Side chains at the interface of a minibinder and EcfA2

The surface covered by this binder ran across several helices and loops of EcfA2, the ATP-binding protein of an energy-coupling factor transporter from Bacillales. It mixed exposed aromatic rings and leucines with charged side chains and open stretches of backbone. A helical minibinder of 64 residues lay across it. All structures and effects described here were predicted by computer and assessed at the interface, not measured.

The target sequence was: MDIVFSKVEHRYMEGTPFEKVAIKDFSITIPSGSFTAVIGHTGSGKSTFIQHINGLLRPFAGSVKVGKYEIKAGEKKVDLKELRKRVGLVFQYPEHQLFEETVEKDICFGPINFGLPKDKAIRRAKELLPLVGLKEDILSASPFQLSGGQMRRVAIAGVLAVQPSVLVLDEPAASLDPEGRDQMMKLFYDYHQTNDTTTVLVTHHMEDAAKYADQIIVLHNGSVEMVGGRELIFEQAARLNEIGLDLPKPVRFLQSIKEKFGLEEVPMHFDTKGTSHFLGNVLKHKGE

The starting binder, our first baseline, was: GKIILEDFQDALDYIKKNPDKPDVKAYVELVMKRLKGGKDPKWRKTFLLILLYRFILIFEGREE

Here is the predicted structure of the unmutated complex.
């Protein structure tokens, strides 16, 4: 399902002295089946943008189209239930959505809410547990007796149990250590690859954006600043710095090596392995 | 008819208009219990958004 924003505007506290334009003249296309990262400074409009995708925020101007579903400014009492079935939203700290007496009930809530019979919902929950790194015996436990990492994985299973075609991730690995972040991001990327989802990742972690995204959208002050592949975006070092963003650590390191060794050109590597291979070659040639 | 909740504002309006419905009251009481405890303002905002979205999912399409 393609996601198309057409001249979208949204304001908070409209009509008050504290009114804030959160996004303005906002036009963007996210292609069906893409993995798109959304980056930008705090307050750039990232959360406002993604909350329009399933209609949690209503556009003040313009329209949002998600596949065949369209939310236009000025339209009211639009039934969005089918759109919300197809768009899975993972908030930052998703473990806070856990609500039920058992893990089983929490995971099955979404599928049952969208009309899946209970016995089918339970079978789907059991199939998802290995994918989120949980064992079946967890289903009878209270969610609130789990570790924070287990609770987050239960919450994610609840979103995935609805089998969304669009997956929207709002800093899903926030506050995790490096290993936990890598495991969480691999979970979402593997799901994306297996199910051909249209995936939108909001992140402040430039390494994750560089590692996983087909397309990167840069937001600045409620507007689309630039759109492109990771190479195009991360060569814009001066512009990224002007809007309060950094480069991925491997890219910054290679640029510092370029300067210190007087190299004319440095390849753009987004991981430690590619960076190490390049550095090894540079050091070998310098020793000659 | 059926309850229609398009966005966060509709959910808030519905709660304000229906405070004494048993299922709404039970949900609001649970939310208020979880919000107590002096949480970081940023975390509290995210928590409220999560709970409003879950409210929409629970109540959307129910008979009034």
């Amino acid at each position: 399902m393609d996601i198309v924003f057409s001249k979208v505007e949204h304001r908070y506290m409209e009509g008050t002295p504290f009114e804030k334009v959160a996004i303005k003249d906002f036009s963007i296309t996210i292609p069906s089946g893409s993995f798109t990262a959304v980056i930008g400074h705090t307050g750039s409009g990232k959360s406002t943008f993604i909350q329009h995708i399933n209609g949690l925020l209503r556009p003040f101007a313009g329209s949002v189209k998600v596949g065949k579903y369209e939310i236009k400014a000025g339209e009211k009492k639009v039934d969005l239930k089918e759109l919300r079935k197809r768009v899975g939203l993972v908030f930052q700290y998703p473990e806070h959505q856990l609500f039920e007496e058992t893990v089983e009930k929490d995971i099955c809530f979404g599928p049952i809410n969208f009309g899946l019979p209970k016995d089918k919902a339970i079978r789907r929950a059991k199939e998802l547990l290995p994918l989120v790194g949980l064992k079946e015996d967890i289903l009878s436990a209270s969610p609130f007796q789990l570790s924070g990492g287990q609770m987050r994985r239960v919450a994610i299973a609840g979103v995935l149990a609805v089998q969304p075609s669009v997956l929207v991730l709002d800093e899903p690995a926030a506050s995790l250590d490096p290993e936990g972040r890598d495991q969480m991001m691999k979970l979402f990327y593997d799901y994306h690859q297996t199910n051909d989802t249209t995936t939108v990742l909001v992140t402040h972690h430039m390494e994750d954006a560089a590692k996983y995204a087909d397309q990167i959208i840069v937001l600045h002050n409620g507007s689309v600043e630039m759109v492109g592949g990771r190479e195009l975006i991360f060569e814009q070092a001066a512009r990224l710095n002007e809007i309060g963003l950094d480069l991925p650590k491997p890219v910054r390191f290679l640029q510092s090596i370029k300067e210190k060794f007087g190299l004319e050109e440095v390849p753009m590597h987004f991981d430690t392995k590619g960076t190490s291979h390049f550095l090894g070659n540079v050091l070998k040639h310098k020793g000659e | 008819g059926k309850i229609i909740l398009e966005d966060f504002q509709d959910a808030l309006d519905y709660i304000k208009k229906n405070p004494d419905k048993p299922d709404v009251k039970a949900y609001v009481e649970l939310v208020m219990k979880r919000l107590k405890g002096g949480k970081d303002p940023k975390w509290r905002k995210t928590f409220l958004l999560i709970l409003l979205y879950r409210f929409i999912l629970i109540f959307e399409g129910r008979e009034e």

The first design, p.Lys42His, was far less likely to bind, by the model. Binder Lys42, in the third helix, had only grazed target Gln92, yet with histidine the binder could not be placed reliably. So light a contact did not explain the result, and the baseline stood.

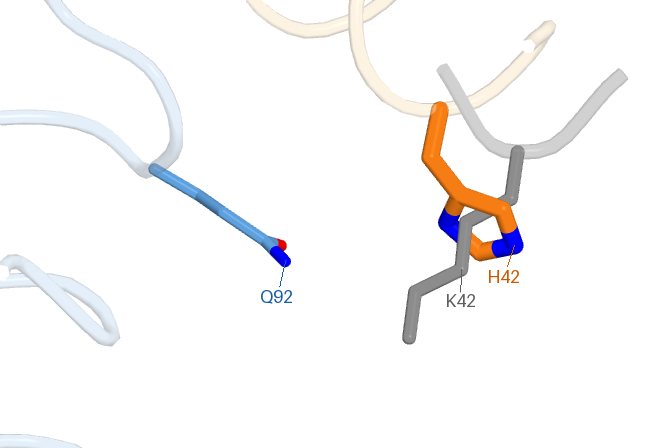
The p.Lys42His swap beside target Gln92, with the old side chain gray, the new one orange and the target blue. The close-ups each come from a single predicted structure, whose polar contacts are dashed; the text goes by what most predictions agree on, which may be fewer bonds.

Next, p.Glu6Asn gave a predicted gain and became the baseline. In the binder's opening loop, glutamate had formed a salt bridge with target Arg58. Asparagine gave that up, kept a hydrogen bond to the backbone of target Lys77, and added one to that of Val78. A short amide may have suited this exposed backbone better.

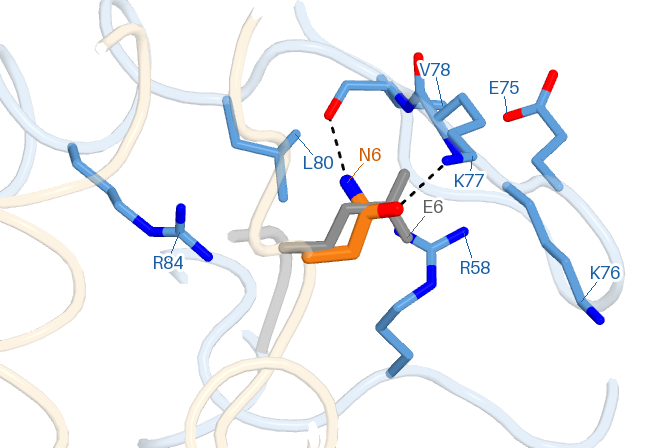
The p.Glu6Asn swap among target Arg58, Lys77, Val78 and Arg84.

One residue along, p.Asp7Thr was computed to be favorable and was carried forward. Aspartate had rested against target Leu57 and Arg58, and threonine reached Leu56 as well. Its methyl group plausibly made it a better neighbor for those leucines.

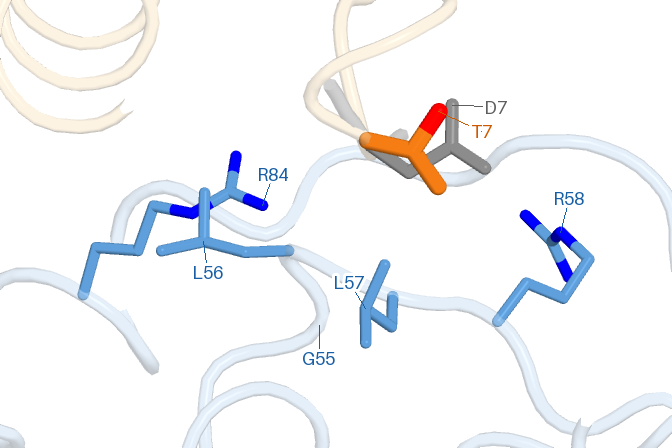
The p.Asp7Thr swap near target Leu56, Leu57 and Arg58.

The combination p.Leu5Gln/p.Asn6Glu/p.Phe8Met/p.Arg34Val brought a large predicted loss and was dropped. In the baseline, binder Leu5 and Asn6 had hydrogen-bonded through their backbone to target Arg84. Binder Phe8 had lain against target Gln51 and Leu56, and binder Arg34 against target Phe99 and Phe144. No dependable complex emerged, and no single swap could be blamed.

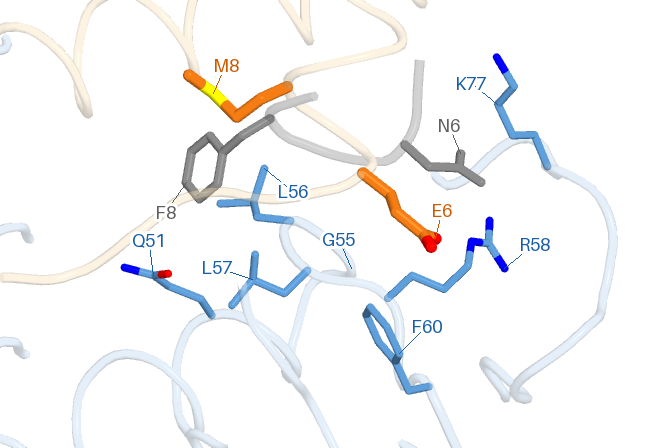
The p.Asn6Glu/p.Phe8Met swaps laid onto the earlier design's pose, near target Gln51, Leu56, Arg58 and Lys77.

With p.Ile4Glu/p.Arg54Trp, the prediction was strongly deleterious, leaving the baseline in place. Binder Ile4 had touched target Lys77 and Val78. Binder Arg54, in the third helix, had lain against target Phe99 and Phe109 while forming salt bridges with Glu100 and Asp106. Tryptophan could not supply that charge, though either swap might have explained why the model found no convincing arrangement.

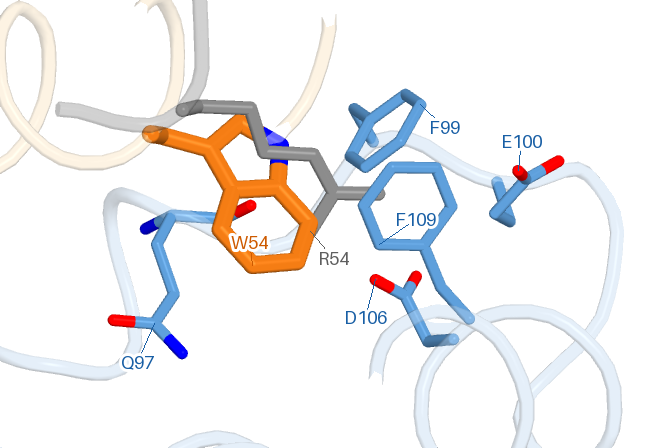
The p.Arg54Trp swap among target Phe99, Glu100, Asp106 and Phe109.

The pair p.Trp43Tyr/p.Arg54Val was computed to be highly unfavorable and was set aside. Binder Tyr43 hydrogen-bonded to target Tyr93 but lost tryptophan's contact with His96. Binder Val54 touched target Gln97 and Phe99, the salt bridges vanished, and the binder shifted. Arg54 again looked important, although it had not been changed alone.

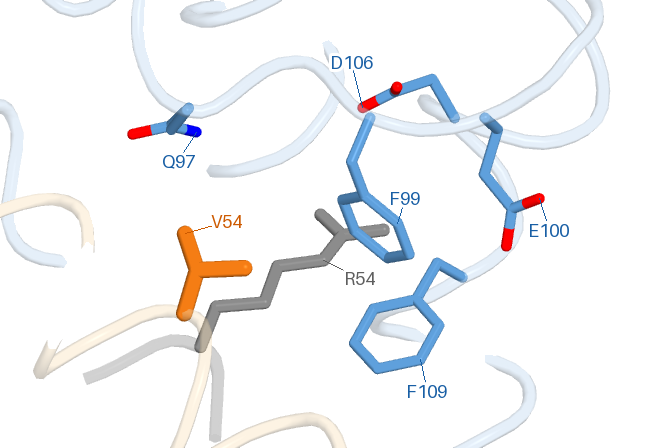
The p.Arg54Val swap with target Gln97, Phe99, Glu100 and Asp106.

The design p.Phe8Val/p.Leu49Phe/p.Ile56Leu/p.Leu57Tyr was much less likely to bind, by the model, and was discarded. Binder Leu49 and Ile56 had only brushed the target, whereas binder Phe8 had leaned on target Gln51 and Leu56, and binder Leu57 on target Arg84 and Phe109. Shrinking position 8 or enlarging position 57 might have spoiled the fit, but there was no trustworthy structure to check.

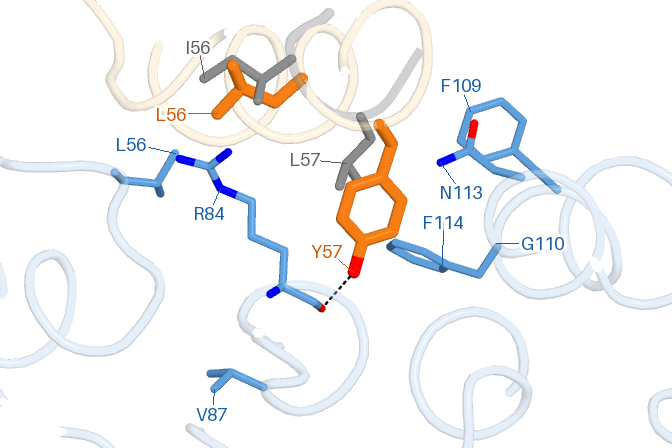
The p.Ile56Leu/p.Leu57Tyr swaps near target Leu56, Arg84, Phe109 and Asn113.

On its own, p.Leu49Glu was predicted to be neutral and was not kept. Leucine in the binder's third helix had skimmed target Gln51 and Phe91, and glutamate hydrogen-bonded to Gln51. The new bond perhaps only repaid the cost of drawing a charged group away from water.

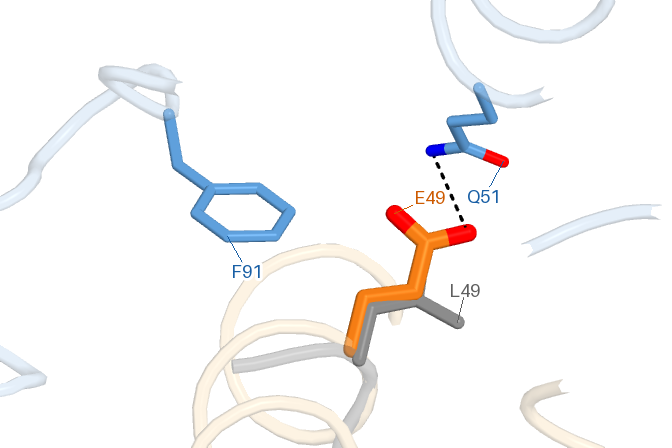
The p.Leu49Glu swap beside target Gln51 and Phe91.

Then p.Trp43Glu/p.Leu51Ala was predicted to be beneficial, giving a new baseline. Binder Glu43 kept tryptophan's contacts with target Tyr93 and His96 and added a hydrogen bond to the histidine, despite the like charge of target Glu95 nearby. Binder Ala51 largely withdrew from target Phe99, which binder Phe47 now touched. This design alone could not divide the credit.

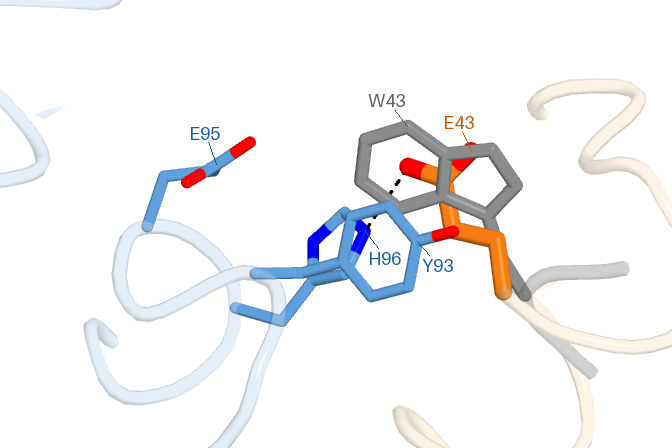
The p.Trp43Glu swap with target Tyr93, Glu95 and His96.

The swap p.Ala51Met made little computed difference, so alanine stayed. Methionine restored contact with target Phe99, and binder Tyr27 and Leu30 joined in, but binder Phe47 and Ile50 let go. The ring seemed simply to have traded partners.

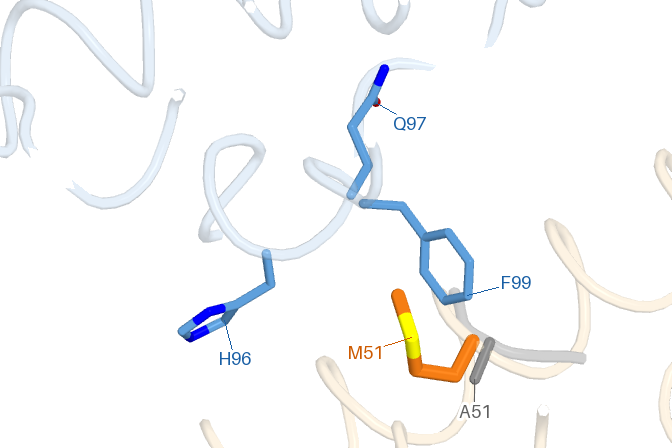
The p.Ala51Met swap near target His96, Gln97 and Phe99.

A predicted loss followed p.Phe8Met/p.Lys39Ser, and neither swap was retained. Binder Met8 preserved the backbone hydrogen bond with target Leu56 but exchanged contact with Gln51 for Leu57. In a binder loop, Ser39 lost lysine's contact with target His96. Either the missing ring or the shorter loop residue could have been responsible.

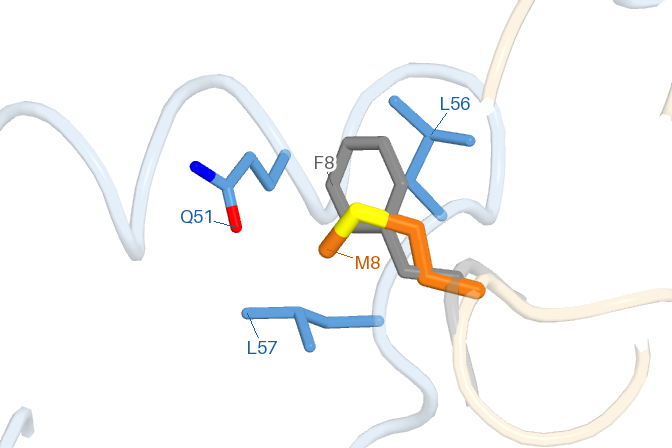
The p.Phe8Met swap beside target Gln51, Leu56 and Leu57.

Tried on the newer baseline, p.Leu49Glu was again neutral in the prediction, and leucine remained. The hydrogen bond to target Gln51 reappeared with no other contacts gained. An added bond did not necessarily mean a better design.

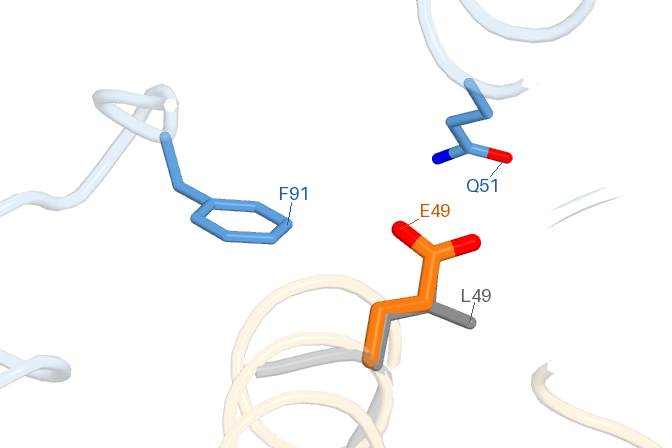
The p.Leu49Glu swap with target Gln51 and Phe91.

The design p.Gly38Val/p.Leu49Glu/p.Tyr53Glu/p.Glu60Ser was more likely to bind, by the model, and became the baseline. Binder Val38 grazed target His96, and binder Glu49 bonded to target Gln51. Binder Glu53 lay against target Leu56 and Phe91, as tyrosine had. Serine at binder position 60 gave up a salt bridge with target Arg84 but removed a negative charge near Asp79. Meanwhile, binder Asn6 found new hydrogen bonds to target Arg84 and the Leu80 backbone. Reduced repulsion and a resettled opening loop might have helped, but only p.Leu49Glu had been tried separately.

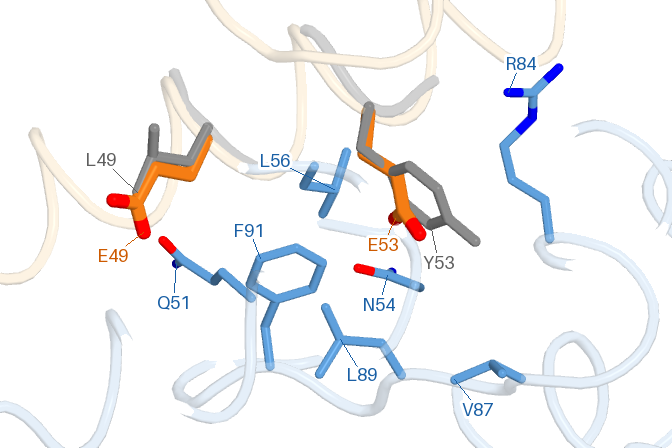
The p.Leu49Glu/p.Tyr53Glu swaps among target Gln51, Leu56, Arg84 and Phe91.

The charge reversal p.Glu29Lys produced neither a predicted gain nor a loss, and was not adopted. At this site in the binder's second helix, neither side chain made lasting contact with the target.

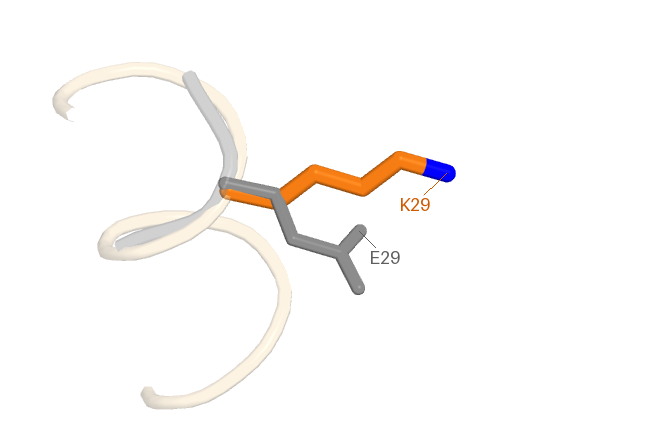
The p.Glu29Lys swap, with no target residue close enough to draw.

The reversion p.Glu43Trp was computed to be unfavorable, so glutamate stayed. Tryptophan hydrogen-bonded to target Tyr93 but lost His96, and binder Lys42 lost its hydrogen bond to target Gln92. This swap isolated position 43, and suggested that the polar contacts around glutamate outweighed both its nearness to target Glu95 and the appeal of a large ring.

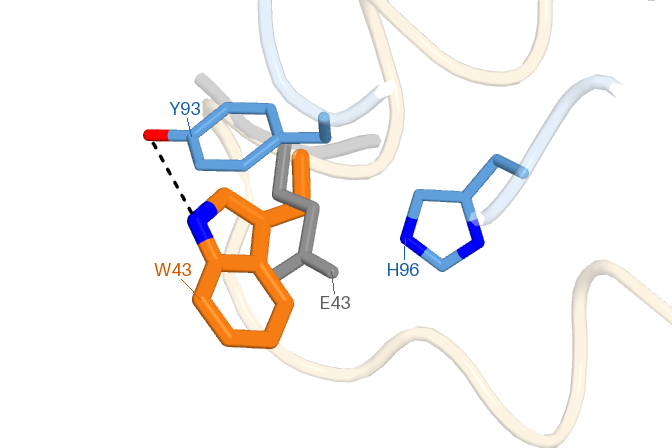
The p.Glu43Trp swap beside target Tyr93 and His96.

With p.Thr46Ile, the design was about as likely to bind, by the model, and the baseline held. Isoleucine added target Gln92 to threonine's contacts with Phe91 and Tyr93. However, binder Lys42 lost its bond to target Gln92, and binder Asp10 its salt bridge with target Lys77, possibly cancelling any benefit.

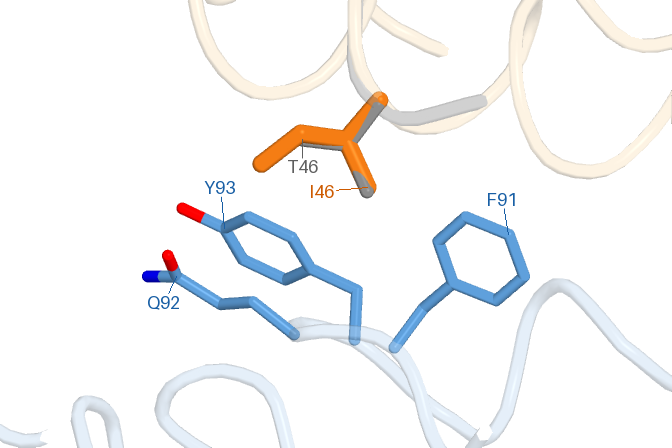
The p.Thr46Ile swap near target Phe91, Gln92 and Tyr93.

The swap p.Leu30Glu was predicted to be neutral and was left out. Binder Leu30 had only just reached target Phe99, and glutamate made no stable contact, so there was apparently little to lose.

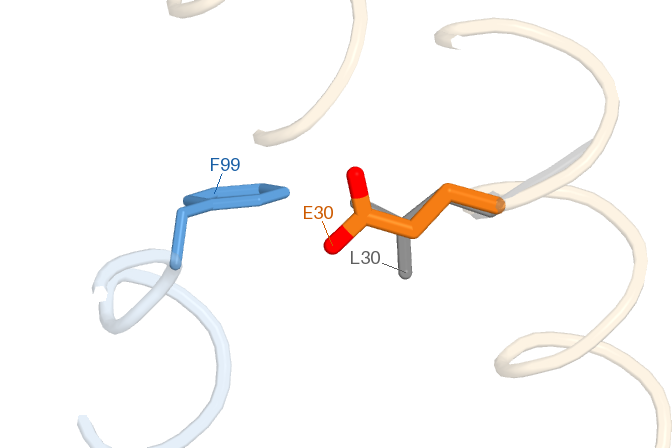
The p.Leu30Glu swap near target Phe99.

The best design overall carried p.Glu6Asn/p.Asp7Thr/p.Gly38Val/p.Trp43Glu/p.Leu49Glu/p.Leu51Ala/p.Tyr53Glu/p.Glu60Ser. By the model, it was far more likely to bind than the start, and its interface was predicted with confidence.

Its sequence was: GKIILNTFQDALDYIKKNPDKPDVKAYVELVMKRLKGVKDPKERKTFLEIALERFILIFSGREE

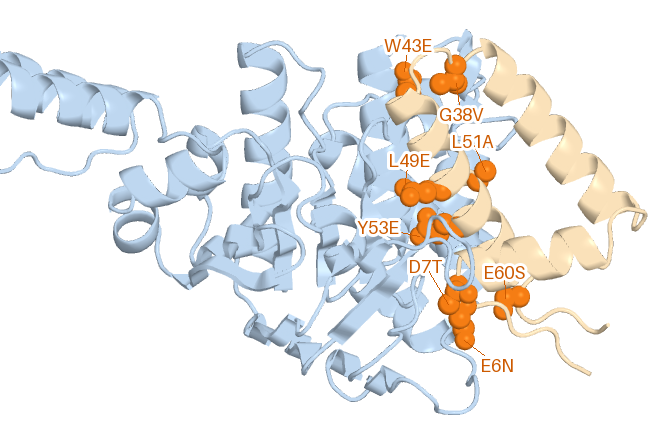
The whole final complex, with the target pale blue, the binder pale orange and side chains that differ from the start as orange spheres.

So what did this target want? Near the binder's amino terminus, the predictions favored small, uncharged polar residues over acids: Asn6 for the target backbone at Val78 and Leu80, and Thr7 for target Leu56 and Leu57. They also appeared to favor the ring of binder Phe8, although it was only ever replaced alongside other swaps.

Along the binder's third helix, the predictions favored Lys42 facing target Gln92 and Glu171, and Glu43 facing target His96. Binder Ile50, Leu57 and Ile58 supplied nonpolar contact with the target patch of Phe91, Phe99 and Phe109, though none was tested alone. The long, positive side chain of binder Arg54 seemed well matched to the place where those rings met target Glu100.

The predictions argued against histidine at binder position 42, tryptophan at 43 and, less directly, removing Phe8 or Arg54. Binder positions 29, 30, 46, 49 and 51 tolerated the single swaps tried, and extra contacts there brought no predicted gain by themselves.